Target, a prolyl 4-hydroxylase subunit alpha-1-like protein from Cyprinidae (possibly a single domain): MAATPEDVGTSFYQCNEYQYELEFLEIPQQEDLDGAASGLIRLQEIYKLYPEGITNEISLSADEAYHVGLVAYNEDKFQHAFLWFLYSLNTLTEYSTITEEELLRFLIFSAYYFDDLYEAIYFSKHLLNLGEAMVTFS

Starting design, a 69-residue minibinder: MLSKNAQYAMESLAEYGLIPPKGVTVAEAIESIEEFLDEAEDEELDEDLENLAILAKIALEILEEEENA

Modelled complex:
Amino acid sequence: MAATPEDVGTSFYQCNEYQYELEFLEIPQQEDLDGAASGLIRLQEIYKLYPEGITNEISLSADEAYHVGLVAYNEDKFQHAFLWFLYSLNTLTEYSTITEEELLRFLIFSAYYFDDLYEAIYFSKHLLNLGEAMVTFS
Amino acid sequence: MLSKNAQYAMESLAEYGLIPPKGVTVAEAIESIEEFLDEAEDEELDEDLENLAILAKIALEILEEEENA
């Protein structure tokens, strides 16, 4: 059931409640950043680009790549979302705010929604292995 | 003969001991897992168990698609 993001994905995204206060400061708002991400994704579709083809020109942090992936996800562009979440996962540092666990959940559901069930299972196992460090299943 | 995806799904289910018992159809197993996941939303269940159920659901859906093809 796609409703599983309720415990993880929706909680993170709903933190946008602070955005109301930021509008008073005339600094970049979430919607401006979403617009830039949507434009980038549209360019990818036109030019058949992978994230790596774009990041050769512009370096993105794991958090920035996660944001682009999230915009694609919310636009139902699940193949693009998957590729950006994968880029984010491979770019993670100790300074990133997005976690490996959250990225894995988005990778699983992105793959599921664009019918790459092999990748969905692959990343499901990866997520279970993260939990296995705390609990033994074998 | 199972497809590549179906073989991977079956192997993954076997790896975690999630092959449906004899007498339980793939569709029945999926329904049971969906009920468990609905309870997890309300009950604050173990994340590891929830993640396991998600894997099982995805793998069983692959097998269900193979059966219906």

The site of interest is a mostly helical stretch of the target from Glu101 to Asn129, with Asp115 on a loop. It mixes aliphatic, aromatic and charged side chains. All structures and binding effects here are computed, and none has been measured. Each design is compared with the reference, the best design so far. That is initially the starting sequence, which has no reliable placement on the target.

## Design 1: L52F

An aromatic ring replaces Leu52 in the binder's third helix, where no contacts can yet be assigned. Predicted affinity falls. The mutant is not reliably docked either, so the structure offers no explanation.

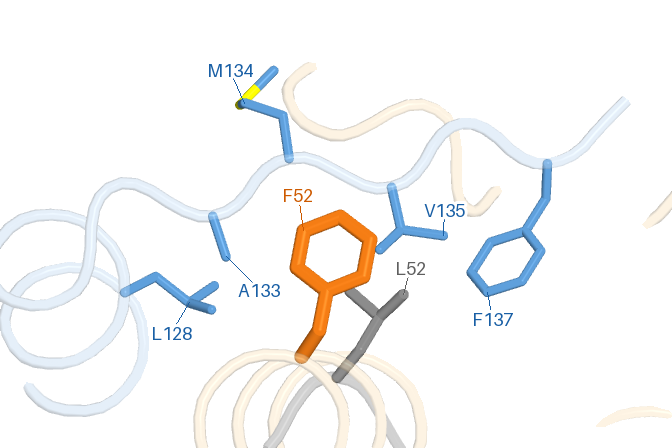
L52F near target Leu128, Ala133, Met134, Val135 and Phe137, with the old side chain gray, the new one orange and target residues blue. Each close-up shows one of several predicted models, with close polar atoms joined by dashes; the discussion ignores those that don't recur across predictions.

## Design 2: A9S + E50S + K57M

These mutations add a hydroxyl to helix 1 and remove two charges from helix 3, all at positions without known partners. Together they lower predicted affinity. Placement remains uncertain, and their effects cannot be separated.

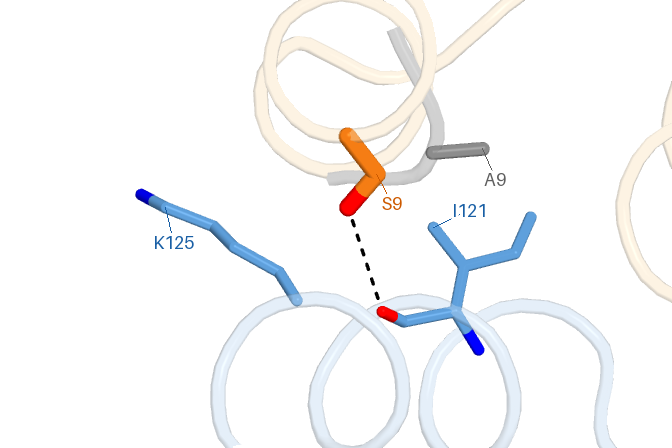
A9S in superposition, with target Ile121 and Lys125.

## Design 3: E47Y

Binder Glu47, in helix 3 and with no assignable contacts, trades its carboxylate for a phenol. Predicted affinity drops, and no dependable pose emerges to show why.

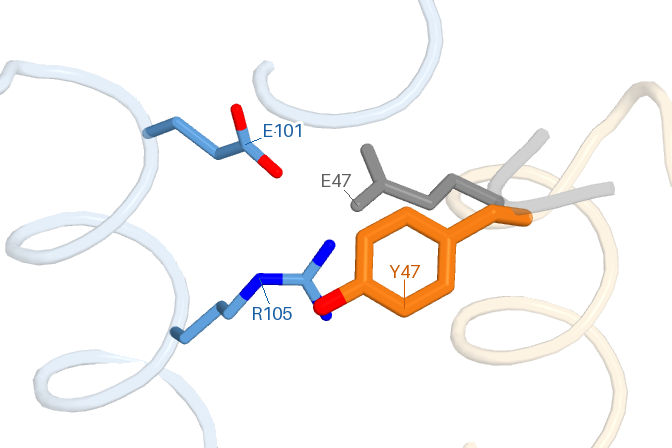
E47Y with target Glu101 and Arg105.

## Design 4: K57I

Binder Lys57, also without a defined partner, becomes a branched hydrophobic residue. The result is a fall in predicted affinity, again with no trustworthy interface to interpret. The starting sequence remains the reference.

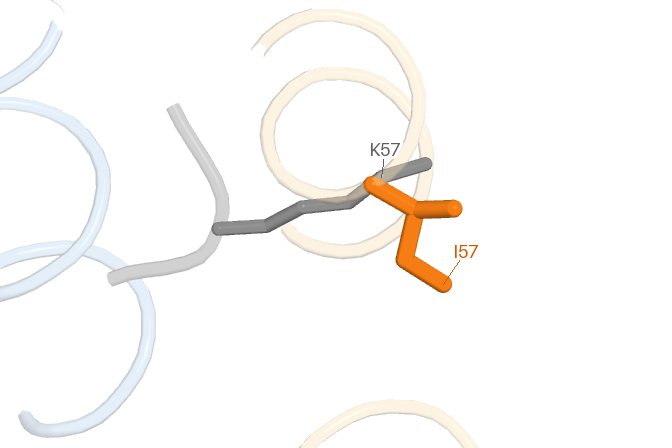
K57I in superposition, with no target residue near enough to draw.

## Design 5: Y8W

In helix 1 of the still unplaced binder, Tyr8 becomes the larger tryptophan. Predicted affinity rises, and this design becomes the reference. The binder now has a credible pose, with Trp8 against target Tyr118, Ile121, Tyr122 and the side chain of Lys125. The broad indole plausibly helps by covering this largely nonpolar patch.

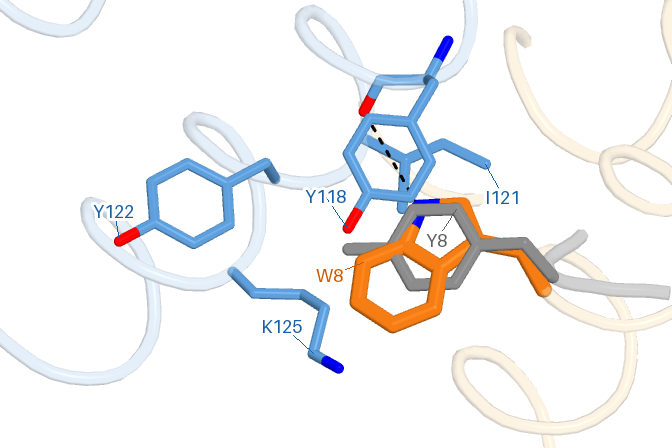
Y8W with target Tyr118, Ile121, Tyr122 and Lys125.

## Design 6: Y16L

Binder Tyr16, in helix 1, lies against target Lys125 and Leu128 and hydrogen-bonds to Asn129 and the Lys125 backbone. With leucine here, predicted affinity falls sharply and the pose becomes unreliable. Leucine is hydrophobic but lacks the ring and hydroxyl, so it probably cannot provide the same combination of packing and hydrogen bonding.

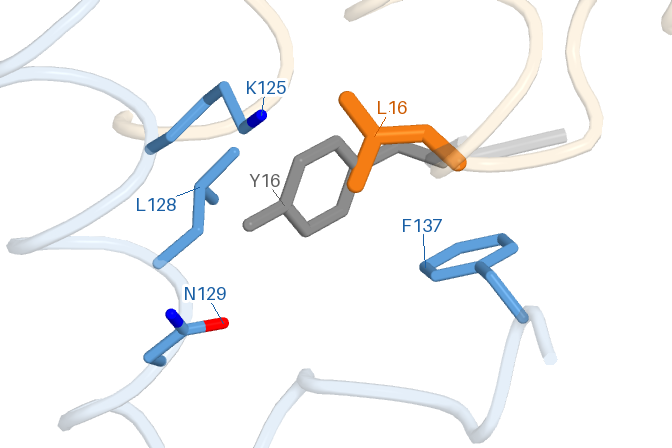
Y16L with target Lys125, Leu128, Asn129 and Phe137.

## Design 7: L55V

Valine shortens binder Leu55, which reaches from helix 3 to target Ile121, Ser124 and Leu128. The fall in predicted affinity is large, and the docking is no longer secure. Valine likely leaves a gap against this surface, and its beta-branching also suits a helix less well.

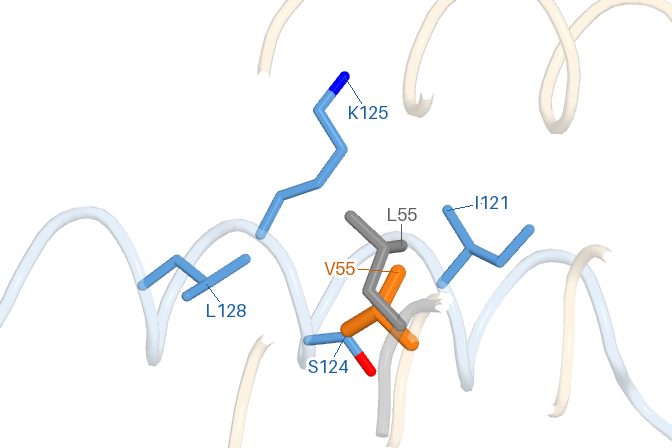
L55V in superposition, with target Ile121, Ser124, Lys125 and Leu128.

## Design 8: E61N

Binder Glu61, in helix 3, hydrogen-bonds to target Tyr112 and rests on Leu117, with its negative charge close to Asp115. Substituting the shorter, neutral asparagine lowers predicted affinity and leaves the pose in doubt. Removing the like charge is not sufficient, perhaps because asparagine is too short to keep the other contacts.

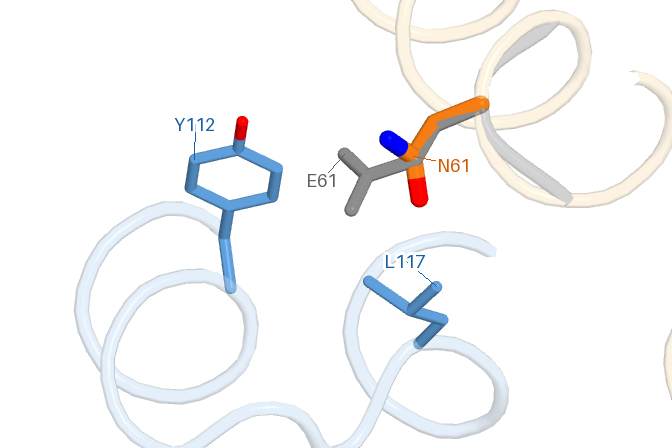
E61N in superposition, with target Tyr112 and Leu117.

## Design 9: E61R

The same glutamate, touching target Tyr112 and Leu117 and lying near Asp115, now becomes arginine. Predicted affinity rises substantially, and the new reference carries Y8W + E61R. Arg61 forms a salt bridge with Asp115, hydrogen-bonds to the Tyr112 backbone and packs against Tyr112 and Leu117. It appears to turn repulsion into attraction while supplying the reach that asparagine lacks.

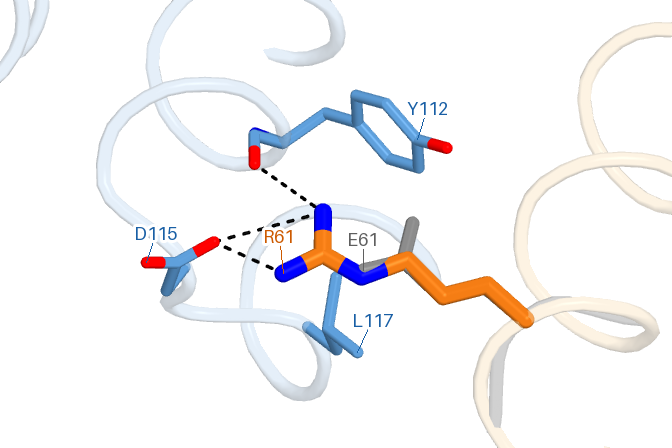
E61R in superposition, with target Tyr112, Asp115 and Leu117.

## Design 10: A9G

This mutation removes the methyl group of binder Ala9, which only grazes target Ile121. Predicted affinity drops steeply, and the binder loses its defined placement. So light a contact hardly explains this. Glycine may instead destabilize helix 1, which presents Trp8 and Tyr16.

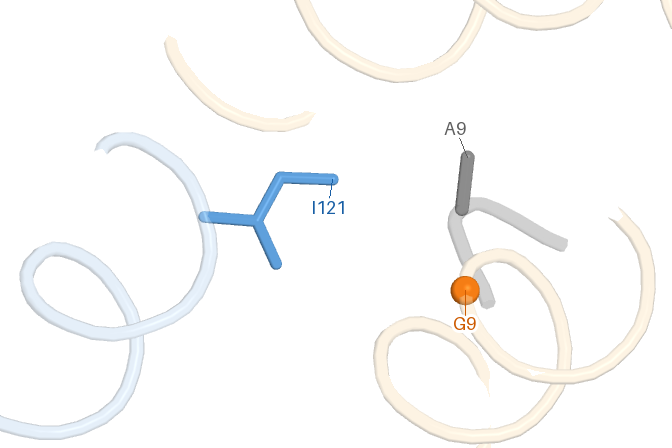
A9G in superposition, with target Ile121.

## Design 11: W8A + S12I + I54E

In helix 1, Trp8 covers target Tyr118, Ile121 and Tyr122, and Ser12 touches Lys125. In helix 3, Ile54 sits on target Ile108 and Phe109. Mutating all three brings a large fall in predicted affinity, with no credible pose. Losing the ring, crowding Lys125 and putting a carboxylate on a hydrophobic surface could each contribute.

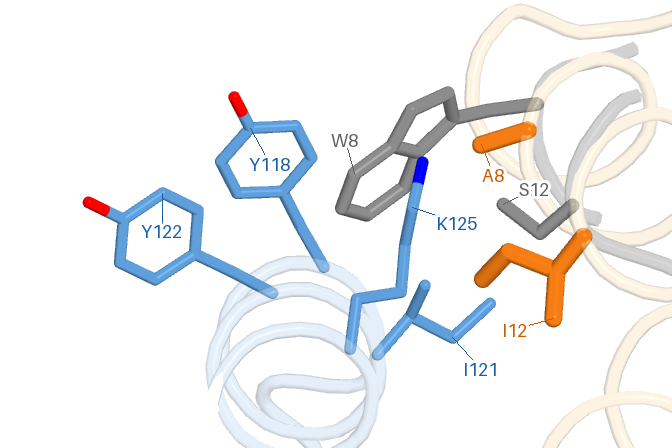
W8A and S12I in superposition, with target Tyr118, Ile121, Tyr122 and Lys125.

## Design 12: W8I + L55F + K57H

Binder Trp8 becomes aliphatic over the target's Tyr118, Ile121 and Tyr122, while Leu55 becomes aromatic against Ile121, Ser124 and Leu128. Lys57, changed to histidine, has no consistent partner. Predicted affinity is much lower and the placement uncertain. Isoleucine may cover too little and phenylalanine may be too bulky, though neither is tested alone.

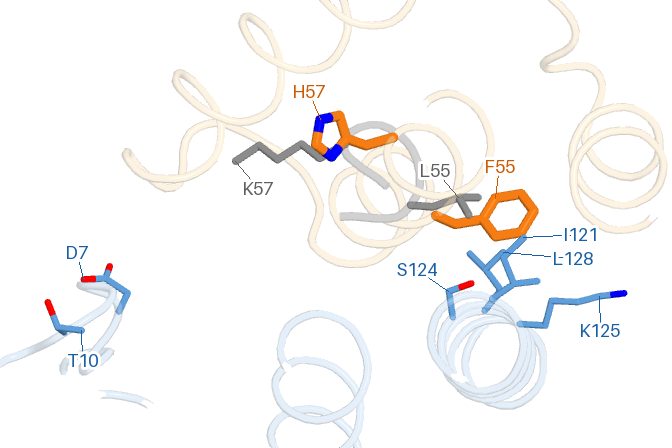
L55F and K57H with target Asp7, Thr10, Ile121, Ser124, Lys125 and Leu128.

## Design 13: E15Q + L55R + R61Q

Binder Glu15, in helix 1, pairs with target Lys125, and Arg61 pairs with Asp115 while contacting Tyr112 and Leu117. Both become glutamine, and arginine replaces Leu55 against Ile121, Ser124 and Leu128. Predicted affinity falls a long way, and no firm pose remains. The combination removes the charges behind these salt bridges and adds one to a nonpolar contact, any of which might be responsible.

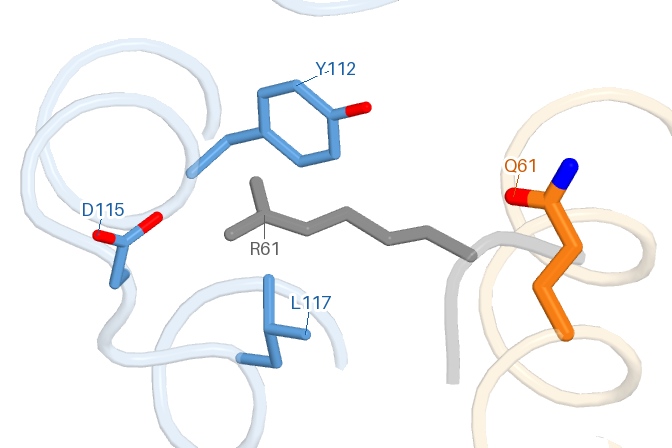
R61Q in superposition, with target Tyr112, Asp115 and Leu117.

## Design 14: W8Y + P20E + E65R

Binder Trp8, on target Tyr118, Ile121 and Tyr122, reverts to tyrosine. Pro20 lies in a loop without steady target contact, and Glu65, in helix 3, just brushes Leu117. Predicted affinity rises, and all three mutations pass into the reference.

Tyr8 keeps the same partners, so tryptophan is not essential in this background. Glu20 stays clear of the target, while Arg65 makes a salt bridge with Asp115. Binder Ile58 gains Leu117, as Ile54 loses Ile108 and Leu55 loses Ser124. The new charge pair is an attractive explanation, but its contribution is not isolated.

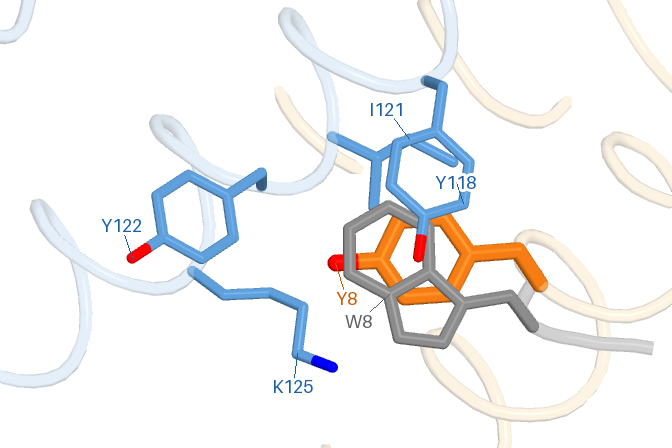
W8Y with target Tyr118, Ile121, Tyr122 and Lys125.

## Design 15: E41N + R61Y + I62K

Binder Glu41, in helix 2, has no lasting target contact. In helix 3, Arg61 engages target Tyr112, Asp115 and Leu117, and Ile62 lies on Leu117 and Ile121. Changing them together greatly reduces predicted affinity and leaves the docking unresolved. Tyrosine cannot form the salt bridge, and lysine brings charge to a hydrophobic contact, so either could account for the loss.

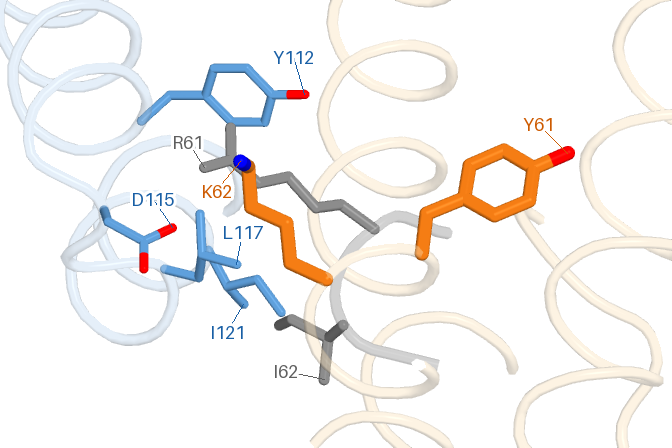
I62K and R61Y in superposition, with target Tyr112, Asp115, Leu117 and Ile121.

## Design 16: E41I + I58F + R61N

Binder Ile58, in helix 3, nestles among target Tyr112, Leu117, Ala120 and Ile121. It is mutated along with the noncontacting Glu41 and with Arg61, the partner of Tyr112, Asp115 and Leu117. Predicted affinity falls markedly, and the binder adopts a different pose. Phe58 now meets the target's Leu40, Ile54, Thr55, Ile58 and Leu60, Asn61 skims target Glu57, and Ile41 remains out of contact. A bulkier ring and the loss of arginine may both disfavor the earlier site.

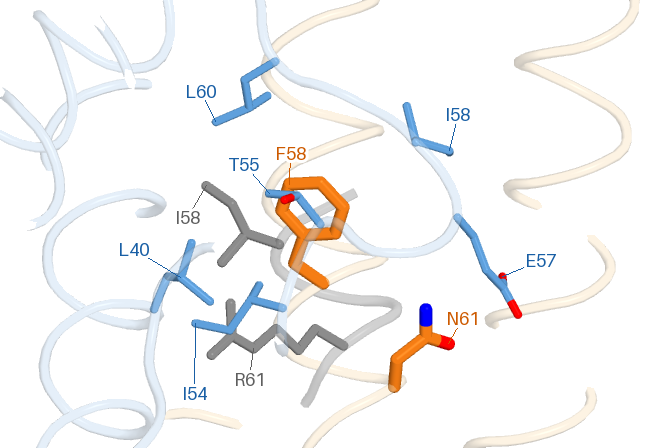
I58F and R61N in superposition, with target Leu40, Ile54, Thr55, Glu57, Ile58 and Leu60.

## What the predictions favor

Design 14 is the best overall, with a confidently modelled interface and much higher predicted affinity than the start. Its net mutations are P20E + E61R + E65R.

Final sequence: MLSKNAQYAMESLAEYGLIEPKGVTVAEAIESIEEFLDEAEDEELDEDLENLAILAKIALRILEREENA

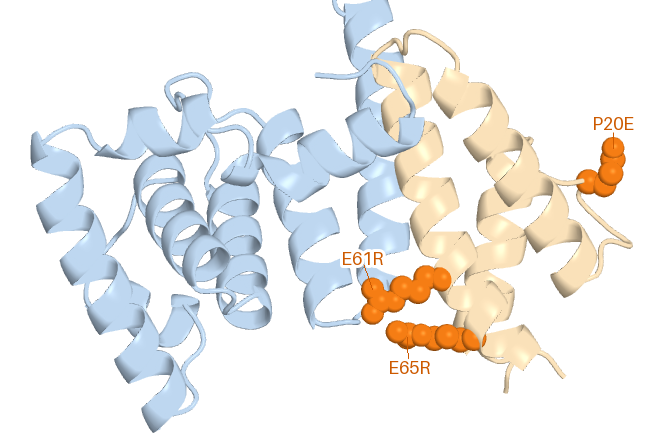
The final complex, with the target pale blue, the binder pale orange and side chains that differ from the start as orange spheres.

The predictions favor an aliphatic face on helix 3. Binder Leu52, Ile54, Leu55, Ile58 and Ile62 together cover target Phe109, Tyr112, Leu117, Ala120, Ile121 and Leu128. Leucine is preferred to valine at 55. Designs with aromatic or charged replacements on this face also fare worse, although most carry several mutations.

On helix 1, the models favor tyrosine or tryptophan at 8 over target Tyr118, Ile121 and Tyr122, alanine rather than glycine at 9, and tyrosine at 16 for packing and hydrogen bonding around Lys125, Leu128 and Asn129. Binder Ser12 hydrogen-bonds to Lys125 and Glu15 pairs with it, though neither is tested alone.

Polar contacts flank the hydrophobic face. At one end, binder Glu47 and Asn51 engage target Arg105, although Glu47 also lies near the like-charged Glu101. At the other, target Asp115 is best met by long, positive side chains, with Arg61 supported directly and Arg65 only in combination. The predictions argue against acidic or short residues at 61, against charge in the nonpolar contacts, and against glycine within helix 1.